# Mutations in a nanobody directed at a Helobdella robusta RRM domain

The site on this target, an RRM domain-containing protein from Helobdella robusta, poses a problem of mixed chemistry. Lysines, acidic residues and amides lie beside exposed leucines, on a surface made of helices, loops and the edge of a strand. A binder has to cover the nonpolar parts while finding partners for the polar groups it shields from water.

Target sequence: EVDGRSIWVGNVDYGATLKGMNKHFEQCGLIKSTKILRDKYSGKPKGFAYIEFLDVVSIKLALKLNESLFCGRQIKVTAKRTNIHGLSTTDRKPRGRGIRSRG

Starting nanobody: QVQLQESGGGSVQAGGSLTLSCAASGYTFSDYVMGWFRQAPGKENEGVAAISSRFGIATYADSVKGRFTISRDNAKDTVYLRMNSLKPEDTAIYYCASGEYLSLDDPSGYYWGQGTQVTVSS

In silico complex, binder last:
Amino acid sequence: EVDGRSIWVGNVDYGATLKGMNKHFEQCGLIKSTKILRDKYSGKPKGFAYIEFLDVVSIKLALKLNESLFCGRQIKVTAKRTNIHGLSTTDRKPRGRGIRSRG
Amino acid sequence: QVQLQESGGGSVQAGGSLTLSCAASGYTFSDYVMGWFRQAPGKENEGVAAISSRFGIATYADSVKGRFTISRDNAKDTVYLRMNSLKPEDTAIYYCASGEYLSLDDPSGYYWGQGTQVTVSS
Repeated sequence: EVDGRSIWVGNVDYGATLKGMNKHFEQCGLIKSTKILRDKYSGKPKGFAYIEFLDVVSIKLALKLNESLFCGRQIKVTAKRTNIHGLSTTDRKPRGRGIRSRG
Repeated sequence: QVQLQESGGGSVQAGGSLTLSCAASGYTFSDYVMGWFRQAPGKENEGVAAISSRFGIATYADSVKGRFTISRDNAKDTVYLRMNSLKPEDTAIYYCASGEYLSLDDPSGYYWGQGTQVTVSS
């Protein structure tokens, strides 16, 4: 098992939203964070996302959603560290956030 | 409207067991993810366990895996947290939470209970 609790999600429609992504993956467990990647300068989506989960078992569950339909496309789901050559270094996020949702 | 009411908290010796319950009302319980969070004095709130809406799939924080079991009974609109092999480090206020998904990075849309105290003495 890869050390991280994150997946890479590819072939993500440009109209995808964070809410939609989180809802699609809700069956995998509690989500720590979801990031739809965008070009830093243009702000346009890059067509992929990362999702980090609380429980490492969520990775196995999320991999079962590989090729599922999301926003009209068959998405690709892989564990973050196993398929990205040259990106095996740290996930360089800004400071972590422990924000809890409120009703 | 939506109400979540926790119960089952209390004091127990290390190694003991407790089962928490959270009764839900005011919505269609089976459509929602249910989870448990806890907050120890002076610490941030942390996720403990969650159980999915569709297939009832349970996930856990590493610190409780193997000791705690989350389950749901959709006929009773109730979620449970069975806590075995309790440790002093498990002392906290435990909160029930509900949403279409549970994400620590998305602060919108959650319903929360009022919390129930669990105290584990050594």

All structures and binding effects described here are predicted by computation, and none has been measured. Residues are numbered sequentially along each chain, without an antibody numbering scheme.

In the starting model, binder CDR3 residues L102, L104 and D105 form backbone hydrogen bonds with target I31 and K32, while binder Y101 lies across the target helix bearing K19, N22, K23 and E26. CDR1 and CDR2 meet target E26 and Q27, binder F37 and A50 cover target L30, and binder K65 forms a salt bridge with target D55. Each mutant is made from and compared with the reference, the best design so far, which is initially the starting nanobody.

## 1. P107R

P107R, in CDR3, has an essentially neutral predicted effect. Neither proline nor arginine keeps a lasting contact with the target, which suggests that the added charge finds no partner. The mutation is not retained.

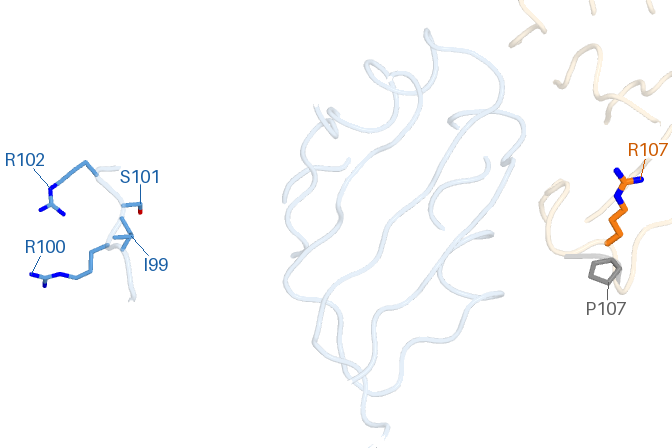
P107R near target I99, R100, S101 and R102, with the old side chain in gray, the new one in orange and target residues in blue. Dashes in these pictures mark polar contacts in a single prediction; the discussion ignores those that don't recur across predictions.

## 2. L104R

The CDR3 mutant L104R is expected to be a weaker binder. Leucine rests against target L30 and K32 and shares a backbone hydrogen bond with I31, whereas the mutant cannot be placed reliably on the target. Arginine plausibly suits neither the nonpolar L30 nor the positive K32. The reference is unchanged.

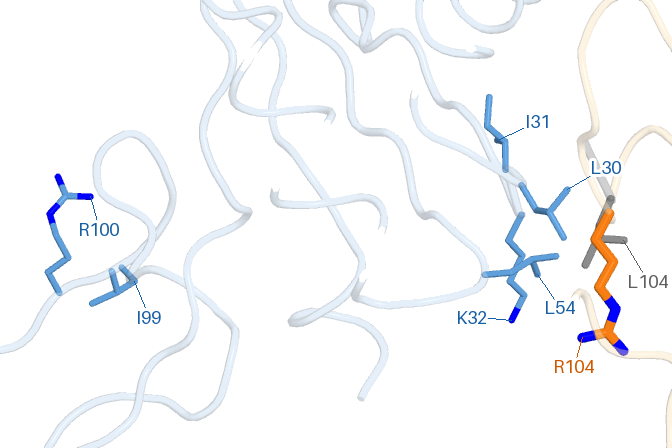
L104R with target L30, I31, K32 and L54.

## 3. R54S, E100G and D105E

Combining R54S in CDR2 with E100G and D105E in CDR3 gives a far poorer predicted binder. In the reference, binder R54 and E100 only graze the helix around target E26, while binder D105 pairs with the backbone of target K32 and touches target S33. The mutant has no dependable modelled position. Glycine may loosen CDR3, or the longer glutamate may fit the strand badly, but the effects cannot be separated. None is kept.

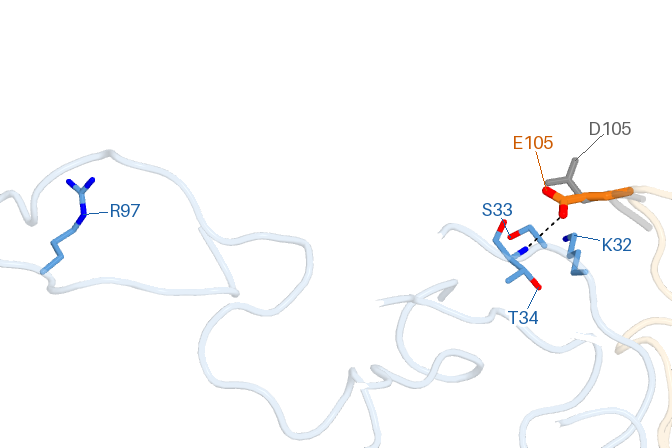
D105E beside target K32, S33 and T34.

## 4. S52T

The predicted effect of S52T, in CDR2, is positive. Both side chains lie against target Q27, and threonine keeps the hydroxyl while adding a methyl group that may fill the space better or steady the loop. The gain comes despite the loss of a hydrogen bond from binder S103 to the backbone of target I31. This mutant becomes the reference.

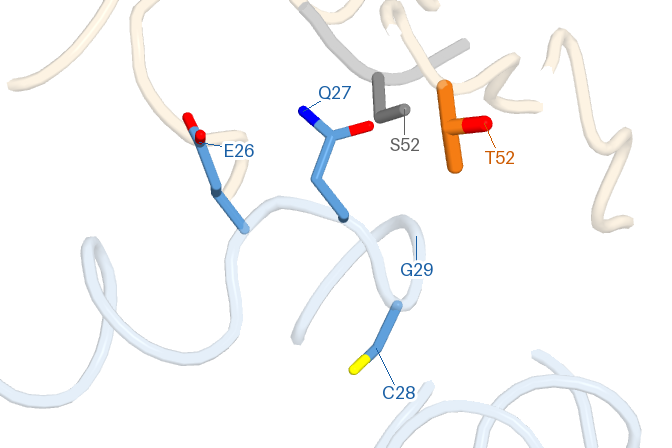
S52T with target E26, Q27, C28 and G29.

## 5. T52L, E100R and Y101E

With T52L in CDR2 and E100R and Y101E in CDR3, the nanobody is expected to be a much weaker binder. In the reference, binder T52 touches target Q27, binder E100 forms a salt bridge with target K23, and binder Y101 spans the helix face. No reliable complex emerges for the mutant. Crowding at Q27, a positive charge facing K23 and removal of the aromatic ring could each contribute. The reference stands.

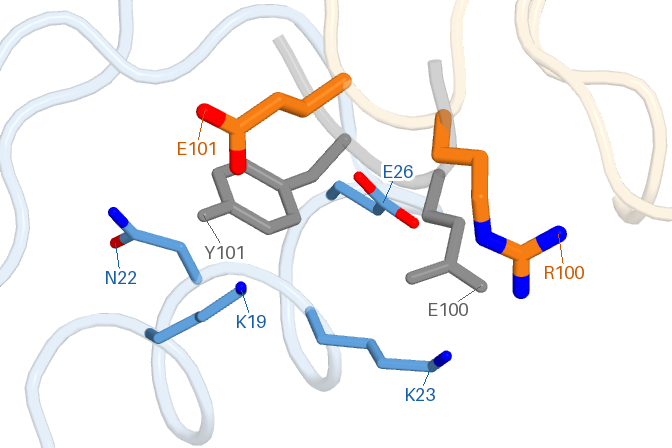
Y101E and E100R with target K19, N22, K23 and E26.

## 6. F55L and E100D

F55L in CDR2 and E100D in CDR3 together make a better predicted binder. Binder position 55 has no persistent target contact in either the reference or the mutant. The shorter aspartate at 100 gives up the salt bridge to target K23 and only brushes K23 and E26. Elsewhere, binder T59 gains contact with target V57, and binder L102 with target L30. The mutated residues' own contacts do not explain the gain, which may reflect a small shift in how the nanobody sits. Both mutations enter the reference.

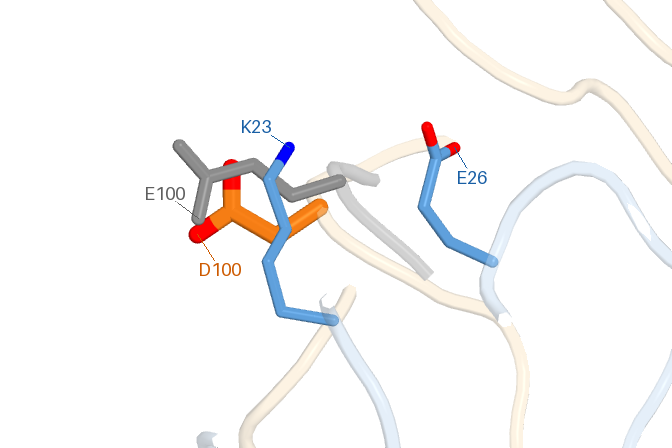
E100D near target K23 and E26.

## 7. L104E, D105S and G109D

The CDR3 mutations L104E, D105S and G109D have a negative predicted effect. Binder E104 trades leucine's contact with target L30 for a salt bridge to target K32. Binder S105 keeps the backbone pairing with K32 but lacks the hydrogen bond that aspartate makes to the backbone of target T34, and binder D109 finds no stable partner. Binder S53 also loses a backbone hydrogen bond to target Q27, and binder T59 leaves target V57. These losses may outweigh the salt bridge and a restored bond from binder S103 to target I31. The mutant is set aside.

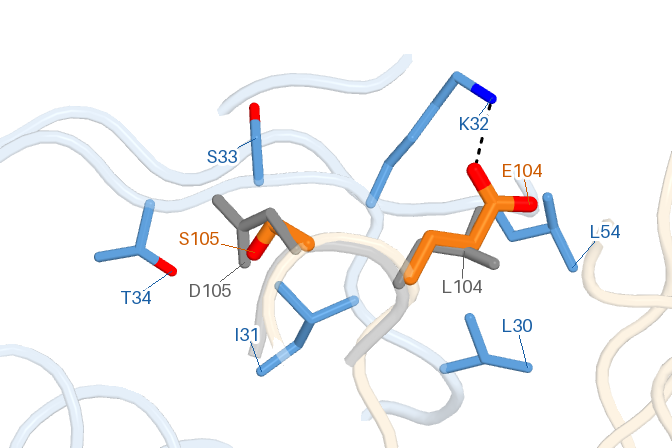
L104E and D105S with target L30, I31, K32, S33 and T34.

## 8. S108Y

S108Y, in CDR3, yields a far poorer predicted binder. Serine hydrogen-bonds to target K19, while tyrosine makes no lasting target contact. Binder L102 also loses touch with target L30, although binder D100 settles against target K23. A small polar side chain appears to suit this position, probably because the ring carries the hydroxyl too far out to meet the lysine. The reference keeps S108.

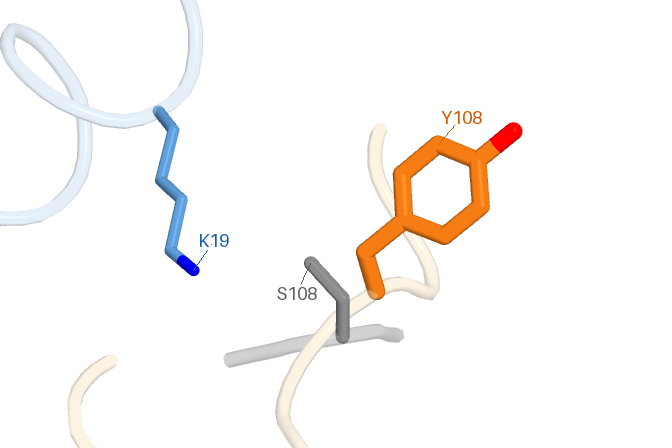
S108Y beside target K19.

## 9. L104E, P107T and G109D

The mutant carrying L104E, P107T and G109D in CDR3 is expected to be a weaker binder. Binder E104 again exchanges target L30 for a salt bridge with K32, binder D109 now pairs with target K19, and position 107 stays off the target. The bond from binder S103 to target I31 returns. However, backbone hydrogen bonds from binder S53 to target Q27 and from binder D105 to target K32 disappear, as does the contact of binder T59 with target V57. Surface salt bridges compete with water and may not repay such losses. The reference is unchanged.

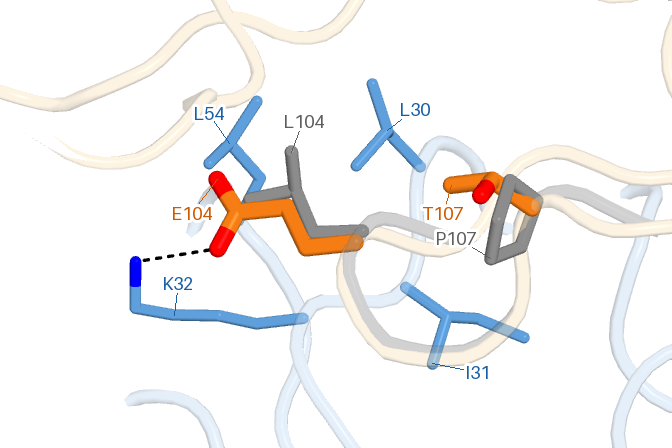
L104E and P107T with target L30, I31, K32 and L54.

## 10. V33S, L104E and D105S

With V33S in CDR1 and L104E and D105S in CDR3, the nanobody is expected to be a stronger binder. Where valine simply rests against target E26, binder S33 offers it a hydrogen bond. Binder E104 forms its salt bridge with target K32, and binder S105 replaces the bond to the backbone of target T34 with an added one to the backbone of K32. The binder gives up the D62 salt bridge to target R5, the Y101 contact with target E26, and the contacts of positions 102 and 104 with target L30.

Mutant 7 shares L104E and D105S, so the different outcome lies with adding V33S, omitting G109D, or both. A hydroxyl is a plausibly better neighbour for a carboxylate than valine's methyl groups. All three mutations enter the reference.

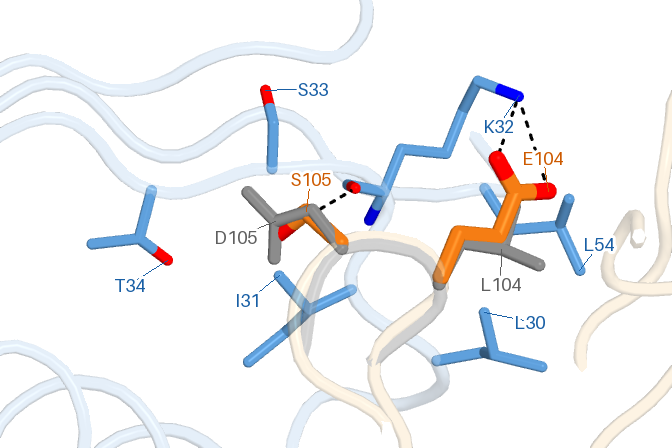
D105S and L104E with target L30, I31, K32, S33 and T34.

## 11. L102Y, S105T and D106E

For L102Y, S105T and D106E, all in CDR3, the predicted effect is strongly negative. In the reference, binder L102 and S105 hydrogen-bond to the backbone of target I31 and K32, and binder D106 is only just within reach of target K19 and N22. The mutant's placement is uncertain. Each mutation adds bulk, which may disturb the close approach that backbone pairing requires. None is retained.

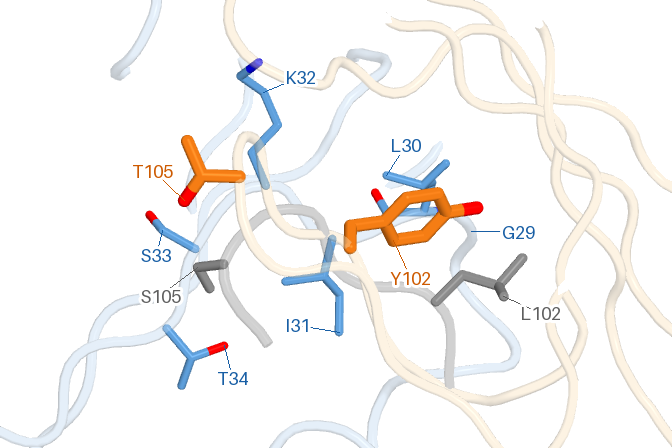
L102Y and S105T, overlaid on the earlier design's pose, with target G29 through T34.

## 12. T52S, I57L and L102Y

T52S and I57L in CDR2, together with L102Y in CDR3, produce a much poorer predicted binder. The original residues contact target Q27, L61 and the backbone of I31, respectively, and the mutant has no well-defined binding mode. T52S undoes the gain of mutant 4, and L102Y is shared with mutant 11, so both are suspects, though neither is isolated here. The reference stands.

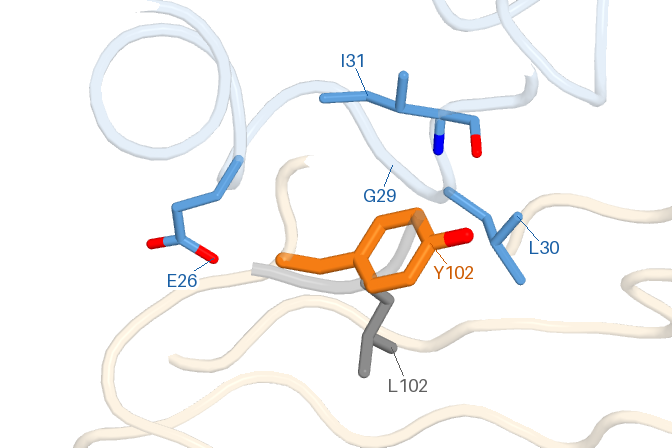
L102Y, overlaid on the earlier design's pose, with target E26, G29, L30 and I31.

## 13. E104R and S105D

The CDR3 pair E104R and S105D has a strongly negative predicted effect. Backbone pairing with target I31 and K32 survives, but arginine replaces the salt bridge to K32 with a like charge. Aspartate lacks serine's additional bond to the K32 backbone, and binder T59 loses target V57. Charge repulsion would agree with mutant 2, although S105D may share responsibility. Neither mutation is kept.

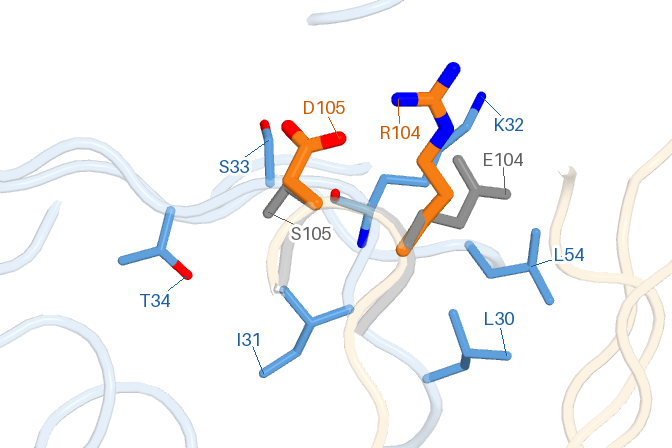
E104R and S105D with target L30, I31, K32, S33 and T34.

## 14. S53Y

The CDR2 mutant S53Y is expected to be a far weaker binder. In the reference, serine hydrogen-bonds to target Q27 through its backbone and its side chain, whereas tyrosine merely skims target E26. The binder also loses hydrogen bonds from R54 to target Q27 and from S108 to target K19, along with the T59 contact with target V57. New contacts from binder Y101 to target E26 and from binder S103 to target I31 do not compensate. The ring seems too large for CDR2 to stay seated on Q27, and the reference keeps serine.

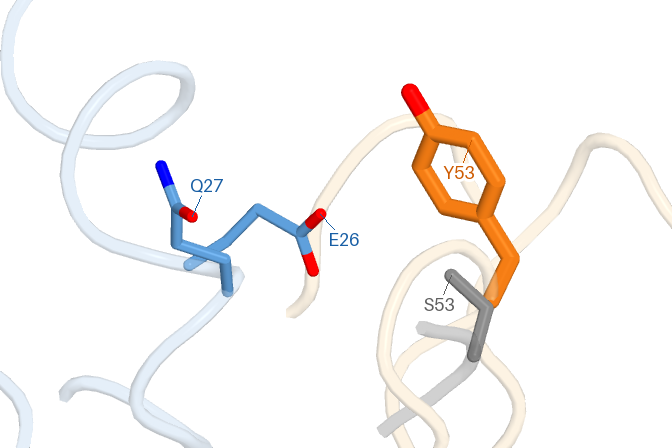
S53Y beside target E26 and Q27.

## 15. Y101V and S108D

Introducing Y101V and S108D into CDR3 gives a far poorer predicted binder. In the reference, binder Y101 covers target K19, N22 and K23, and binder S108 hydrogen-bonds to K19. The mutant cannot be positioned with confidence. Valine is probably too short to span the helix, and any attraction between aspartate and K19 fails to rescue the pair. The reference is unchanged.

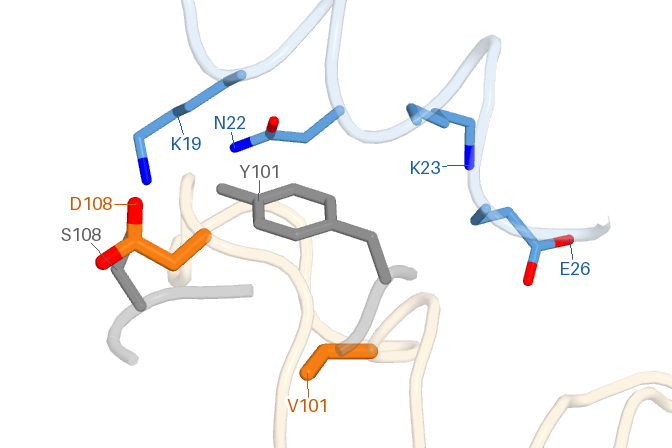
Y101V and S108D, overlaid on the earlier design's pose, with target K19, N22, K23 and E26.

## 16. L55D and Y101S

The predicted effect of L55D in CDR2 with Y101S in CDR3 is strongly negative. Binder S101 touches target N22 and E26 but no longer reaches K19 or K23, whose long aliphatic stems suit an aromatic ring. Binder position 55 loses its marginal contact with target Q27, binder R54 its backbone bond to Q27, and binder T59 its contact with target V57. Either loop could account for the decline, and neither mutation is retained.

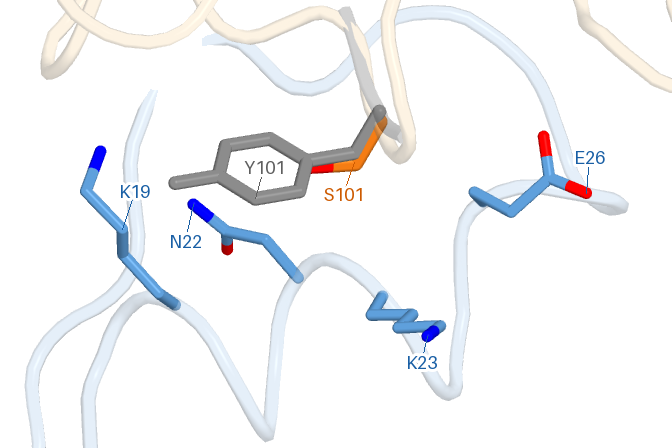
Y101S with target K19, N22, K23 and E26.

## 17. T52Y and D106L

With T52Y in CDR2 and D106L in CDR3, the mutant is expected to be a much weaker binder. Binder T52 sits against target Q27, and binder D106 lies at the fringe of target K19 and N22. No trustworthy arrangement is found for the mutant. Tyrosine may overfill a space that accommodates serine or threonine, while leucine removes a negative charge near a lysine. The reference stands.

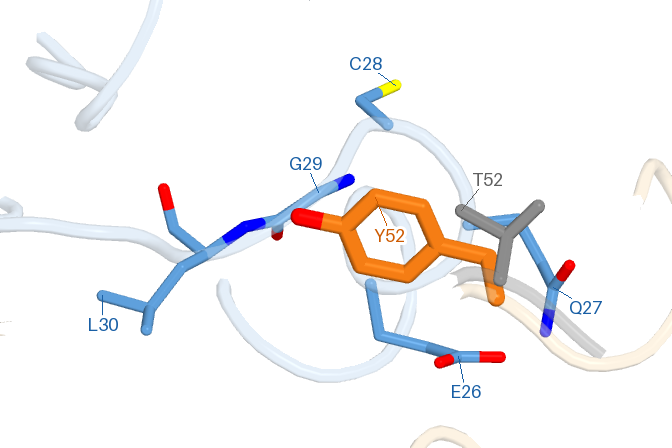
T52Y, overlaid on the earlier design's pose, with target E26 through L30.

## The final design and what the target favors

The best design overall is mutant 10, which carries V33S, S52T, F55L, E100D, L104E and D105S. It is a far better predicted binder than the starting nanobody, and its interface is modelled with confidence.

Final sequence: QVQLQESGGGSVQAGGSLTLSCAASGYTFSDYSMGWFRQAPGKENEGVAAITSRLGIATYADSVKGRFTISRDNAKDTVYLRMNSLKPEDTAIYYCASGDYLSESDPSGYYWGQGTQVTVSS

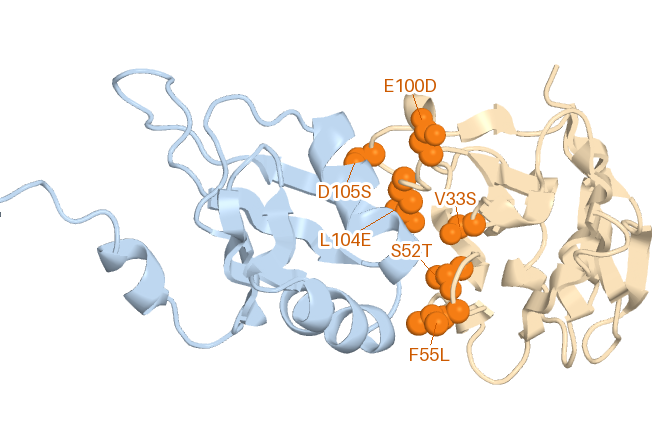
The final complex, with the target in pale blue, the binder in pale orange and the side chains that differ from the start as orange spheres.

The predictions favor a CDR3 whose positions 102, 104 and 105 pair with the backbone of target I31 and K32. The preferred combination has glutamate at binder 104 facing target K32, serine at 105, and serine at binder 33 bonding to target E26, although these are supported only as a set. Around target Q27, small hydroxyl side chains do best, with threonine at binder 52 and serine at 53. Along the helix, the models favor serine at binder 108 for target K19 and tyrosine at 101 across K19, N22 and K23. Every replacement of that tyrosine fares badly, though always alongside other mutations. Binder F37 and A50 on target L30, and binder K65 on target D55, persist in the final model but are untested.

The predictions argue against arginine at binder 104 and tyrosine at 53 or 108, and less directly against bulky residues at 52, tyrosine at 102 and aspartate at 109. They also suggest that a new salt bridge is a poor bargain when the backbone hydrogen bonds to target Q27 or K32 are lost with it.